# Mutations in a minibinder against a DUF4352 domain-containing protein

The starting design is an 84-residue minibinder that lays a strand and a helix against a DUF4352 domain-containing protein from Nocardiopsaceae. All structures and binding outcomes here come from computation, not measurement.

Target sequence: MPRVAITVTPITRDGVTGAAEADGDPANNHSVANTGRVFVEVRNASGTTAHDVTFVTQQTVDGQAVGDRTKSIPFGETHRFGSFPVSVYGRELHVDVAHADLKLRAFSY

Starting binder: SNKEVKENLQLQLGPDGEVVLDINLGGKGSFNFEVLGDKAAAEKARKAAEEVLEKVEDLSKLSEEERLVLFAEIMEAVDEALAQ

Folding the sequences together gives this model.
């Protein structure tokens, strides 16, 4: 099953408008078009439970291990993550979510 | 203020030697970013982030949109510093 793509919304000096959150899809997970100049916002809409988000590294290079970037998002909190170098995360950033309560947005800068 | 910026920026060292710079901008949530590489790259990133944050008078008064713009400014400054 293909990952659900997250729309990348540009941020300018005039601000940002129209960026809608995507519901987390733990069965299919997500992708973000990655220029190396993106960040990902994760909001946990749960009122009680922390949930994990994982930013999946695409490969180790030259024997250098770069582990997946897994973060616990406490309930009711919004966290923002970057940077995502293309050499590590690829041109398609893979974002795994543990639960549909995680709401996602992606921004370019 | 230097004290306020220092309290809002923390360097974390991961088990594989990666460095994560955590930024707490007050209010509902935090900004987290990770610099892969060595400690020198992480310190360049932290310094660049601090310079941007020191221009902000009161982090707790930022709207949601202002926090997004601020984070974008931080990421631009970090990328520029690391490209040097």
């Amino acid at each position: 099953m293909p990952r659900v793509a997250i729309t990348v919304t540009p941020i300018t000096r005039d601000g940002v408008t129209g960026a809608a959150e995507a519901d987390g899809d733990p069965a299919n997970n997500h992708s973000v078009a990655n220029t190396g100049r993106v960040f990902v916002e994760v909001r946990n809409a749960s009122g009680t439970t922390a949930h994990d988000v994982t930013f999946v590294t695409q490969q180790t290079v030259d024997g250098q291990a770069v582990g997946d970037r897994t973060k616990s998002i406490p309930f009711g909190e919004t966290h923002r993550f970057g940077s995502f170098p293309v050499s590590v995360y690829g041109r398609e950033l893979h974002v795994d979510v543990a639960h549909a309560d995680l709401k996602l947005r992606a921004f370019s800068y | 203020s230097n004290k306020e910026v220092k309290e809002n920026l923390q360097l974390q060292l991961g088990p594989d030697g990666e460095v994560v710079l955590d930024i707490n901008l007050g209010g509902k949530g935090s900004f987290n970013f990770e610099v892969l590489g060595d400690k020198a790259a992480a310190e360049k990133a932290r310094k660049a982030a601090e310079e941007v944050l020191e221009k902000v008078e009161d982090l707790s008064k930022l709207s949601e949109e202002e926090r997004l713009v601020l984070f974008a400014e931080i990421m631009e400054a970090v990328d520029e510093a690391l490209a040097q």

Binder strand 3 pairs with the target backbone at T78, R80 and G82, and its E34 forms a salt bridge with target R69. Binder helix 3 covers target I11, F39, F107 and Y109, with flanking salt bridges to target R80 and R37. Each round mutates the current lead, the best binder so far.

## Round 1: R67->D

Binder R67, in helix 3, has no persistent target contact. In the R67->D variant, the predicted hold on the target is essentially unchanged, and the mutation is dropped. D67 forms a salt bridge with target R80 while binder E64 loses its own, suggesting an even trade.

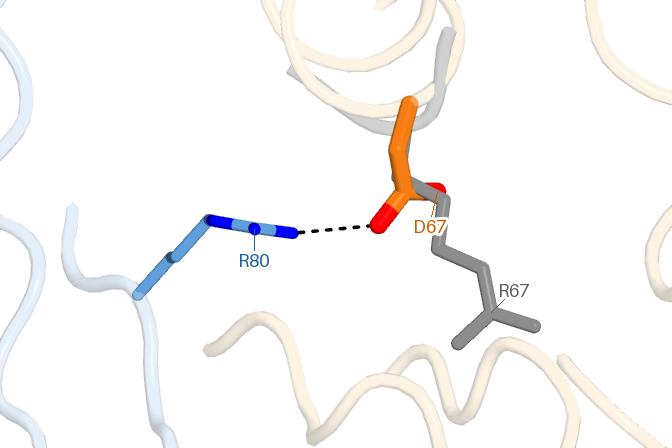
R67->D beside target R80, with the old side chain gray, the new one orange and target residues blue. These views use one predicted model apiece and draw its polar contacts as dashes; the text counts only contacts that most of the models share.

## Round 2: L36->V

Binder loop residue L36 rests on target V88 and Y89. The modelled complex bearing L36->V is likely no different in strength from the current lead's, so leucine stays. Valine meets target P85 instead, apparently exchanging one nonpolar contact for another.

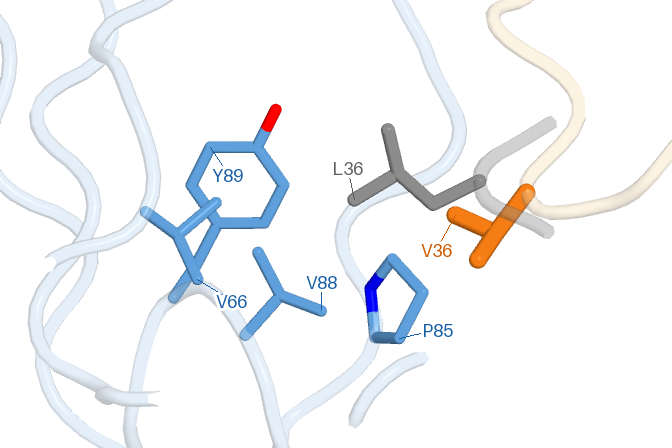
L36->V with target P85, V88 and Y89.

## Round 3: D16->P

Binder D16, in a loop, grazes target G67. With D16->P, predicted binding appears unaffected, and the lead stands. Proline makes no lasting contact, but there was probably little to lose.

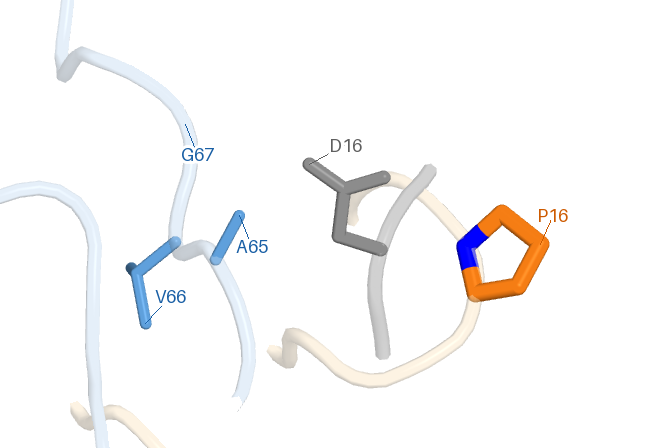
D16->P with target A65, V66 and G67.

## Round 4: F31->M

Binder F31, in strand 3, lies against target R80. The F31->M variant is predicted to bind about as tightly as the current lead and is not kept. Flexible methionine reaches target F39 as well, perhaps offset by contacts lost at binder N32, L36 and E64.

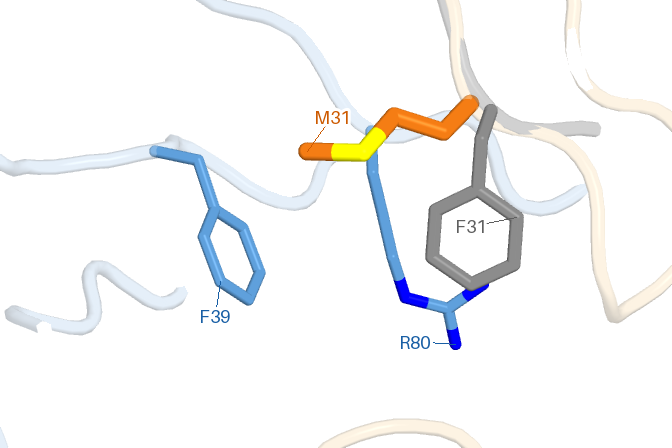
F31->M with target F39 and R80.

## Round 5: R67->E

Binder R67, which does not engage the target, now becomes glutamate. The computed hold on the target is about the same, so arginine remains. Like aspartate, E67 replaces binder E64 as the partner of target R80, apparently relocating a salt bridge without net benefit.

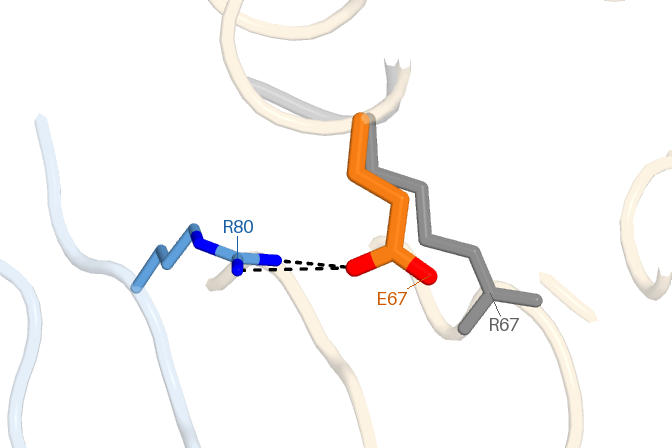
R67->E with target R80.

## Round 6: S30->E

Binder S30, in strand 3, pairs with the backbone of target T78 and R80 and hydrogen-bonds to H79. The S30->E complex is expected to be about as tight as the current lead's, and serine stays. Glutamate leans on target H79 and keeps the R80 backbone bond, which may matter more than the side chain.

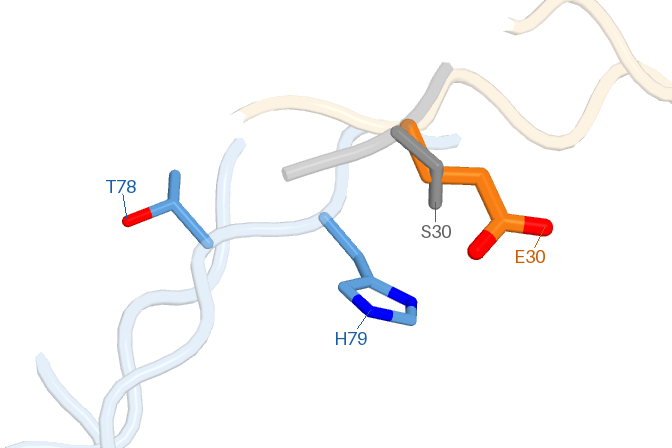
S30->E with target T78 and H79.

## Round 7: D16->K and E64->D

Binder D16 skims target G67, while E64 in helix 3 pairs with target R80 near the like-charged E41. With both mutations, modelled binding appears unaffected, and neither is retained. K16 still only skims G67, and the shorter D64 scarcely reaches R80, suggesting that this salt bridge is dispensable.

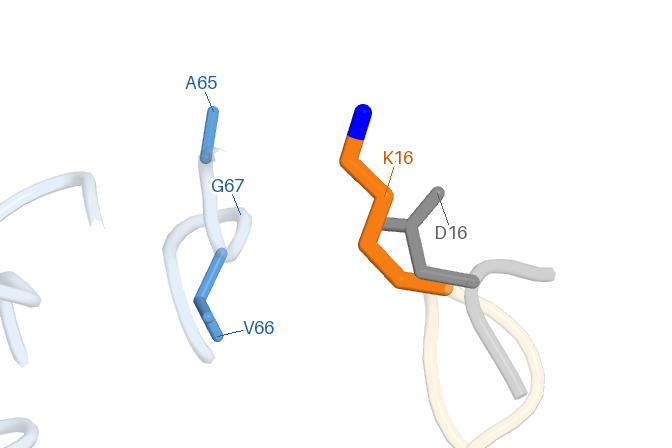
D16->K with target A65, V66 and G67.

## Round 8: S30->A and E34->H

In binder strand 3, S30 bonds to target T78, H79 and R80, and E34 to target R69, G82 and S83. The double variant is predicted to bind about as tightly as the current lead, which stands. Backbone bonds to R80, G82 and S83 survive, and histidine's hydrogen bonds to target R69 and Y89 may compensate for the lost salt bridge.

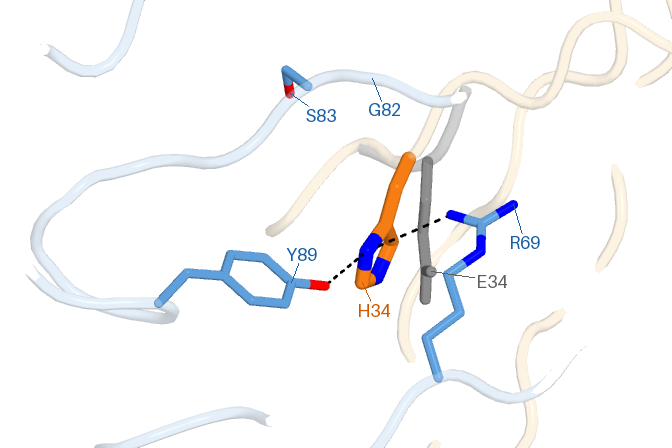
E34->H with target R69, G82, S83 and Y89.

## Round 9: K28->I and M75->E

Binder loop residue K28 brushes target T78, and M75 in helix 3 covers target G82, S83 and Y109. In this variant, the predicted hold is weaker, and both mutations are discarded. The binder cannot be placed reliably, so its new contacts are unknown. Burying a charge at position 75 is a plausible cause, but neither mutation is tested alone.

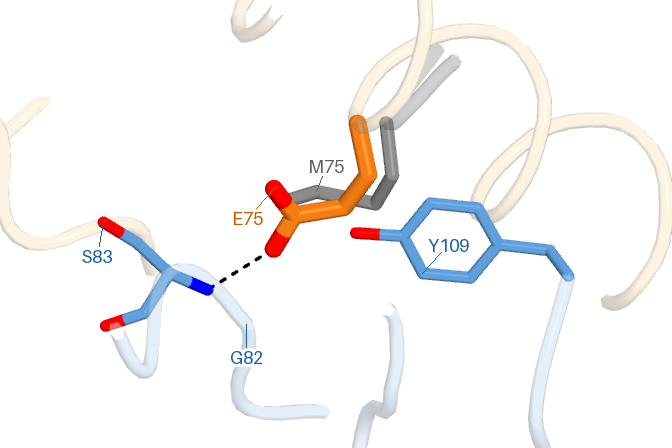
M75->E with target G82, S83 and Y109.

## Round 10: V5->R and N32->W

Binder V5, in helix 1, has no stable target contact; N32, in strand 3, bonds to target H79 and the R80 backbone and touches F81. The modelled complex bearing both mutations is likely tighter, and this variant becomes the current lead.

W32 lies on target F81 and adds a backbone bond to G82, while binder D16 gains a salt bridge with target R69, although some other contacts lapse. R5 stays out of contact, so the broad tryptophan ring and altered strand pairing are the likelier explanation, though the two mutations are not separated.

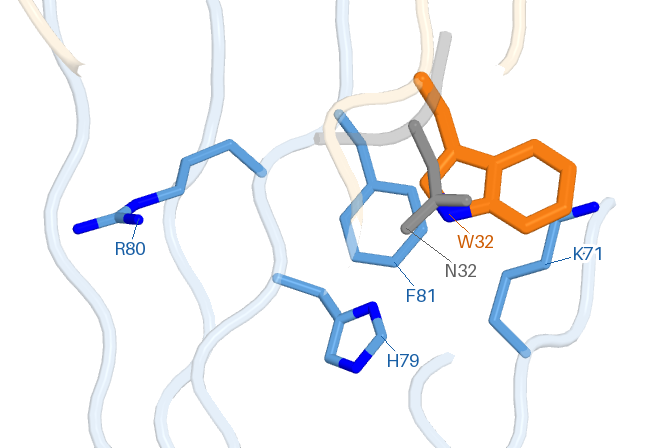
N32->W with target K71, H79, R80 and F81.

## Round 11: A72->V

Binder A72, in helix 3, touches target I11. With A72->V, predicted binding appears enhanced, and the mutation joins the lead. Valine reaches target F39 and Y109 as well as I11, probably filling hydrophobic space that alanine leaves empty. Binder K28 also gains a backbone bond to target T78.

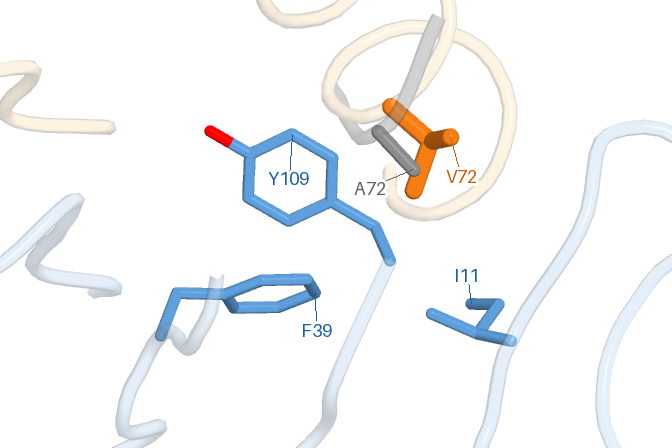
A72->V with target I11, F39 and Y109.

## Round 12: E34->K and E76->M

Binder E34 now engages target R69, G82 and Y89; E76, in helix 3, forms salt bridges with target R13 and R37 and rests on Y109. The variant is predicted to bind far less tightly than the current lead and is rejected.

K34 only grazes target S83 and V88, and binder D16 and E18 lose contact with target R69. M76 touches R13 and Y109 but cannot form salt bridges. Losing charge complementarity at both sites probably explains the large drop, though each mutation's share is unknown.

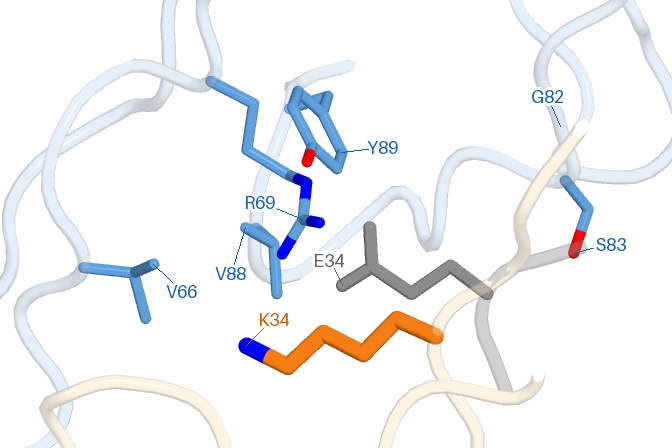
E34->K with target R69, G82, S83, V88 and Y89.

## Round 13: F33->L

Binder F33, in strand 3, sits against target G82. In the F33->L variant, the computed hold is stronger, and leucine is carried forward. It only brushes target G82 and S83, so the contacts do not explain the gain. A smaller side chain might let the binder's strand and helix settle more comfortably.

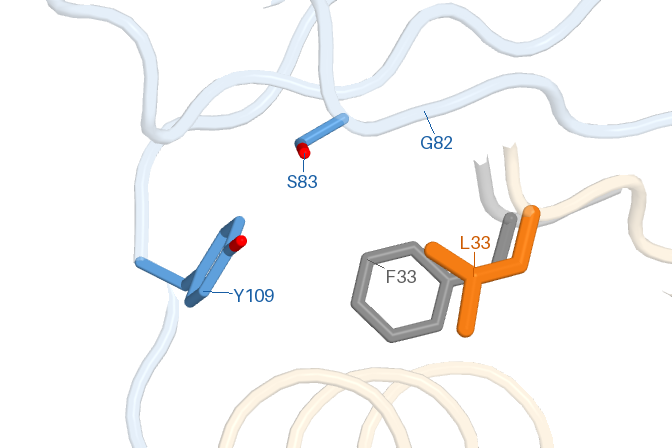
F33->L with target G82, S83 and Y109.

## Round 14: K6->W and D79->E

Binder K6, in helix 1, makes no regular target contact, while D79 in helix 3 pairs with target R37. The modelled complex is likely about as tight as before, and neither mutation is adopted. W6 remains uninvolved and E79 keeps the salt bridge, suggesting that either acid serves.

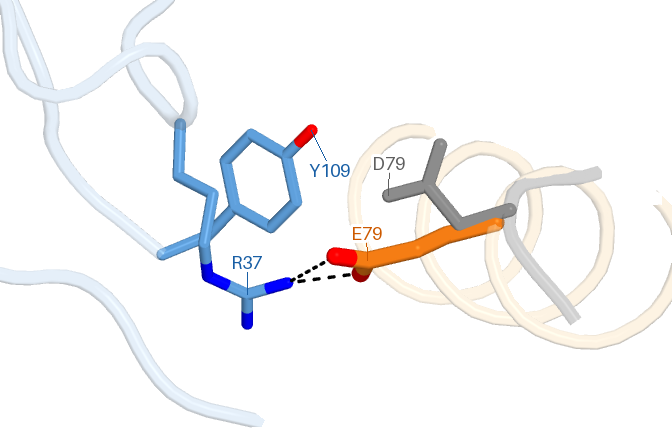
D79->E with target R37 and Y109.

## Round 15: L9->F

Binder L9, in strand 1, lies outside the interface. With L9->F, predicted binding appears diminished, so leucine stays. Phenylalanine also makes no target contact, leaving the loss unexplained at the interface; its bulk may disturb the binder's own fold.

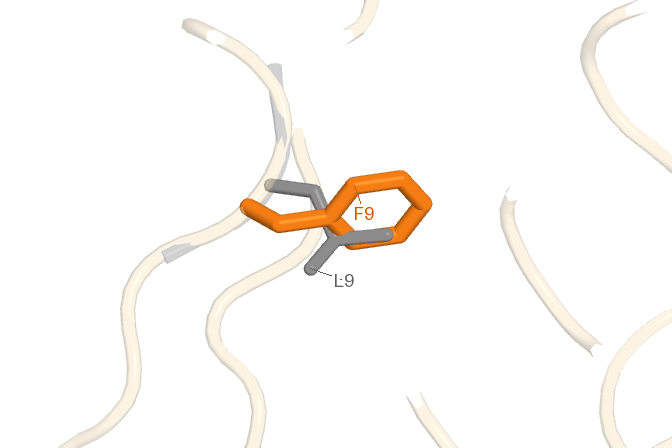
L9->F, with no target residue near enough to draw.

## Round 16: E18->F and L68->E

Binder E18, in strand 2, forms a salt bridge with target R69, and L68 in helix 3 nestles against target F39, R80 and F107. The variant is expected to bind less tightly than the current lead and is set aside.

F18 touches target R69 and V88 without charge pairing. E68 gains salt bridges to target R80 and R105, but leaves F107 and approaches the acidic E41. Lost pairing, poorer hydrophobic packing or repulsion could each contribute.

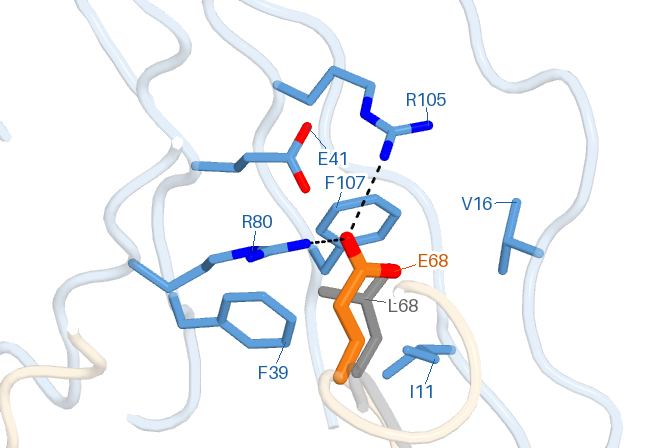
L68->E with target F39, E41, R80, R105 and F107.

## Round 17: E34->R

Binder E34 forms a salt bridge with target R69 and hydrogen-bonds to Y89 and the G82 backbone. In the E34->R variant, the predicted hold is weaker, and glutamate is retained. Arginine preserves those hydrogen bonds but sets a positive charge against R69. Repulsion would fit both this result and the lysine variant, whereas the tolerated histidine can remain neutral.

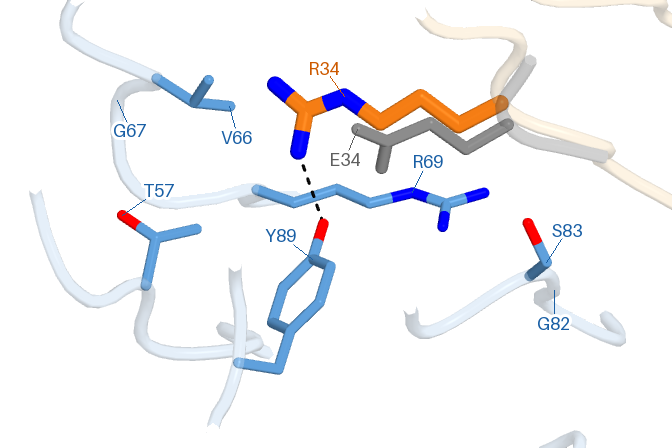
E34->R with target R69, G82, S83 and Y89.

## The final design and what the predictions favor

The best design carries V5->R, N32->W, F33->L and A72->V. Its predicted binding is far better than the starting design's, and its interface is modelled with confidence.

Final binder: SNKERKENLQLQLGPDGEVVLDINLGGKGSFWLEVLGDKAAAEKARKAAEEVLEKVEDLSKLSEEERLVLFVEIMEAVDEALAQ

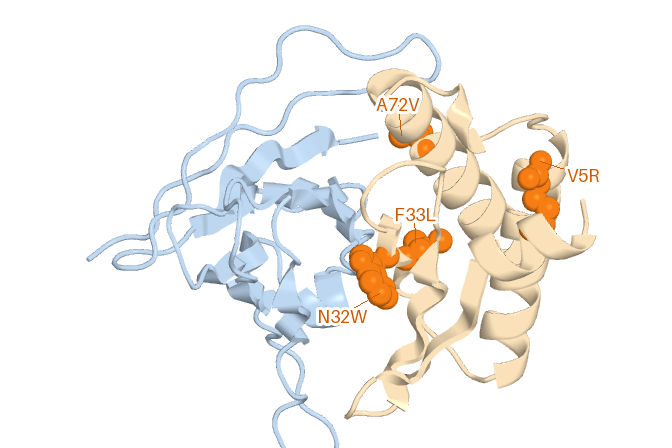
The final complex, with the target pale blue, the binder pale orange and side chains that differ from the start as orange spheres.

The predictions favor a binder strand that pairs through positions 28, 30, 32 and 34 with the target backbone from T78 to G82. Leucine is preferred to phenylalanine at 33, and tryptophan probably suits 32. Alongside, the helix should present nonpolar side chains at 68, 71, 72 and 75 to the target patch around F39 and Y109, with valine preferred to alanine at 72.

Acidic residues suit the rim: binder 16, 18 and 34 face target R69, and binder 76 and 79 face target R37, with 76 also reaching R13. Another acid near target R80 brings no predicted gain. The predictions argue against positive charge at binder 34 and phenylalanine at 9 and, less certainly because the mutations came in pairs, against placing acids at 68 or 75 or removing them from 18 or 76.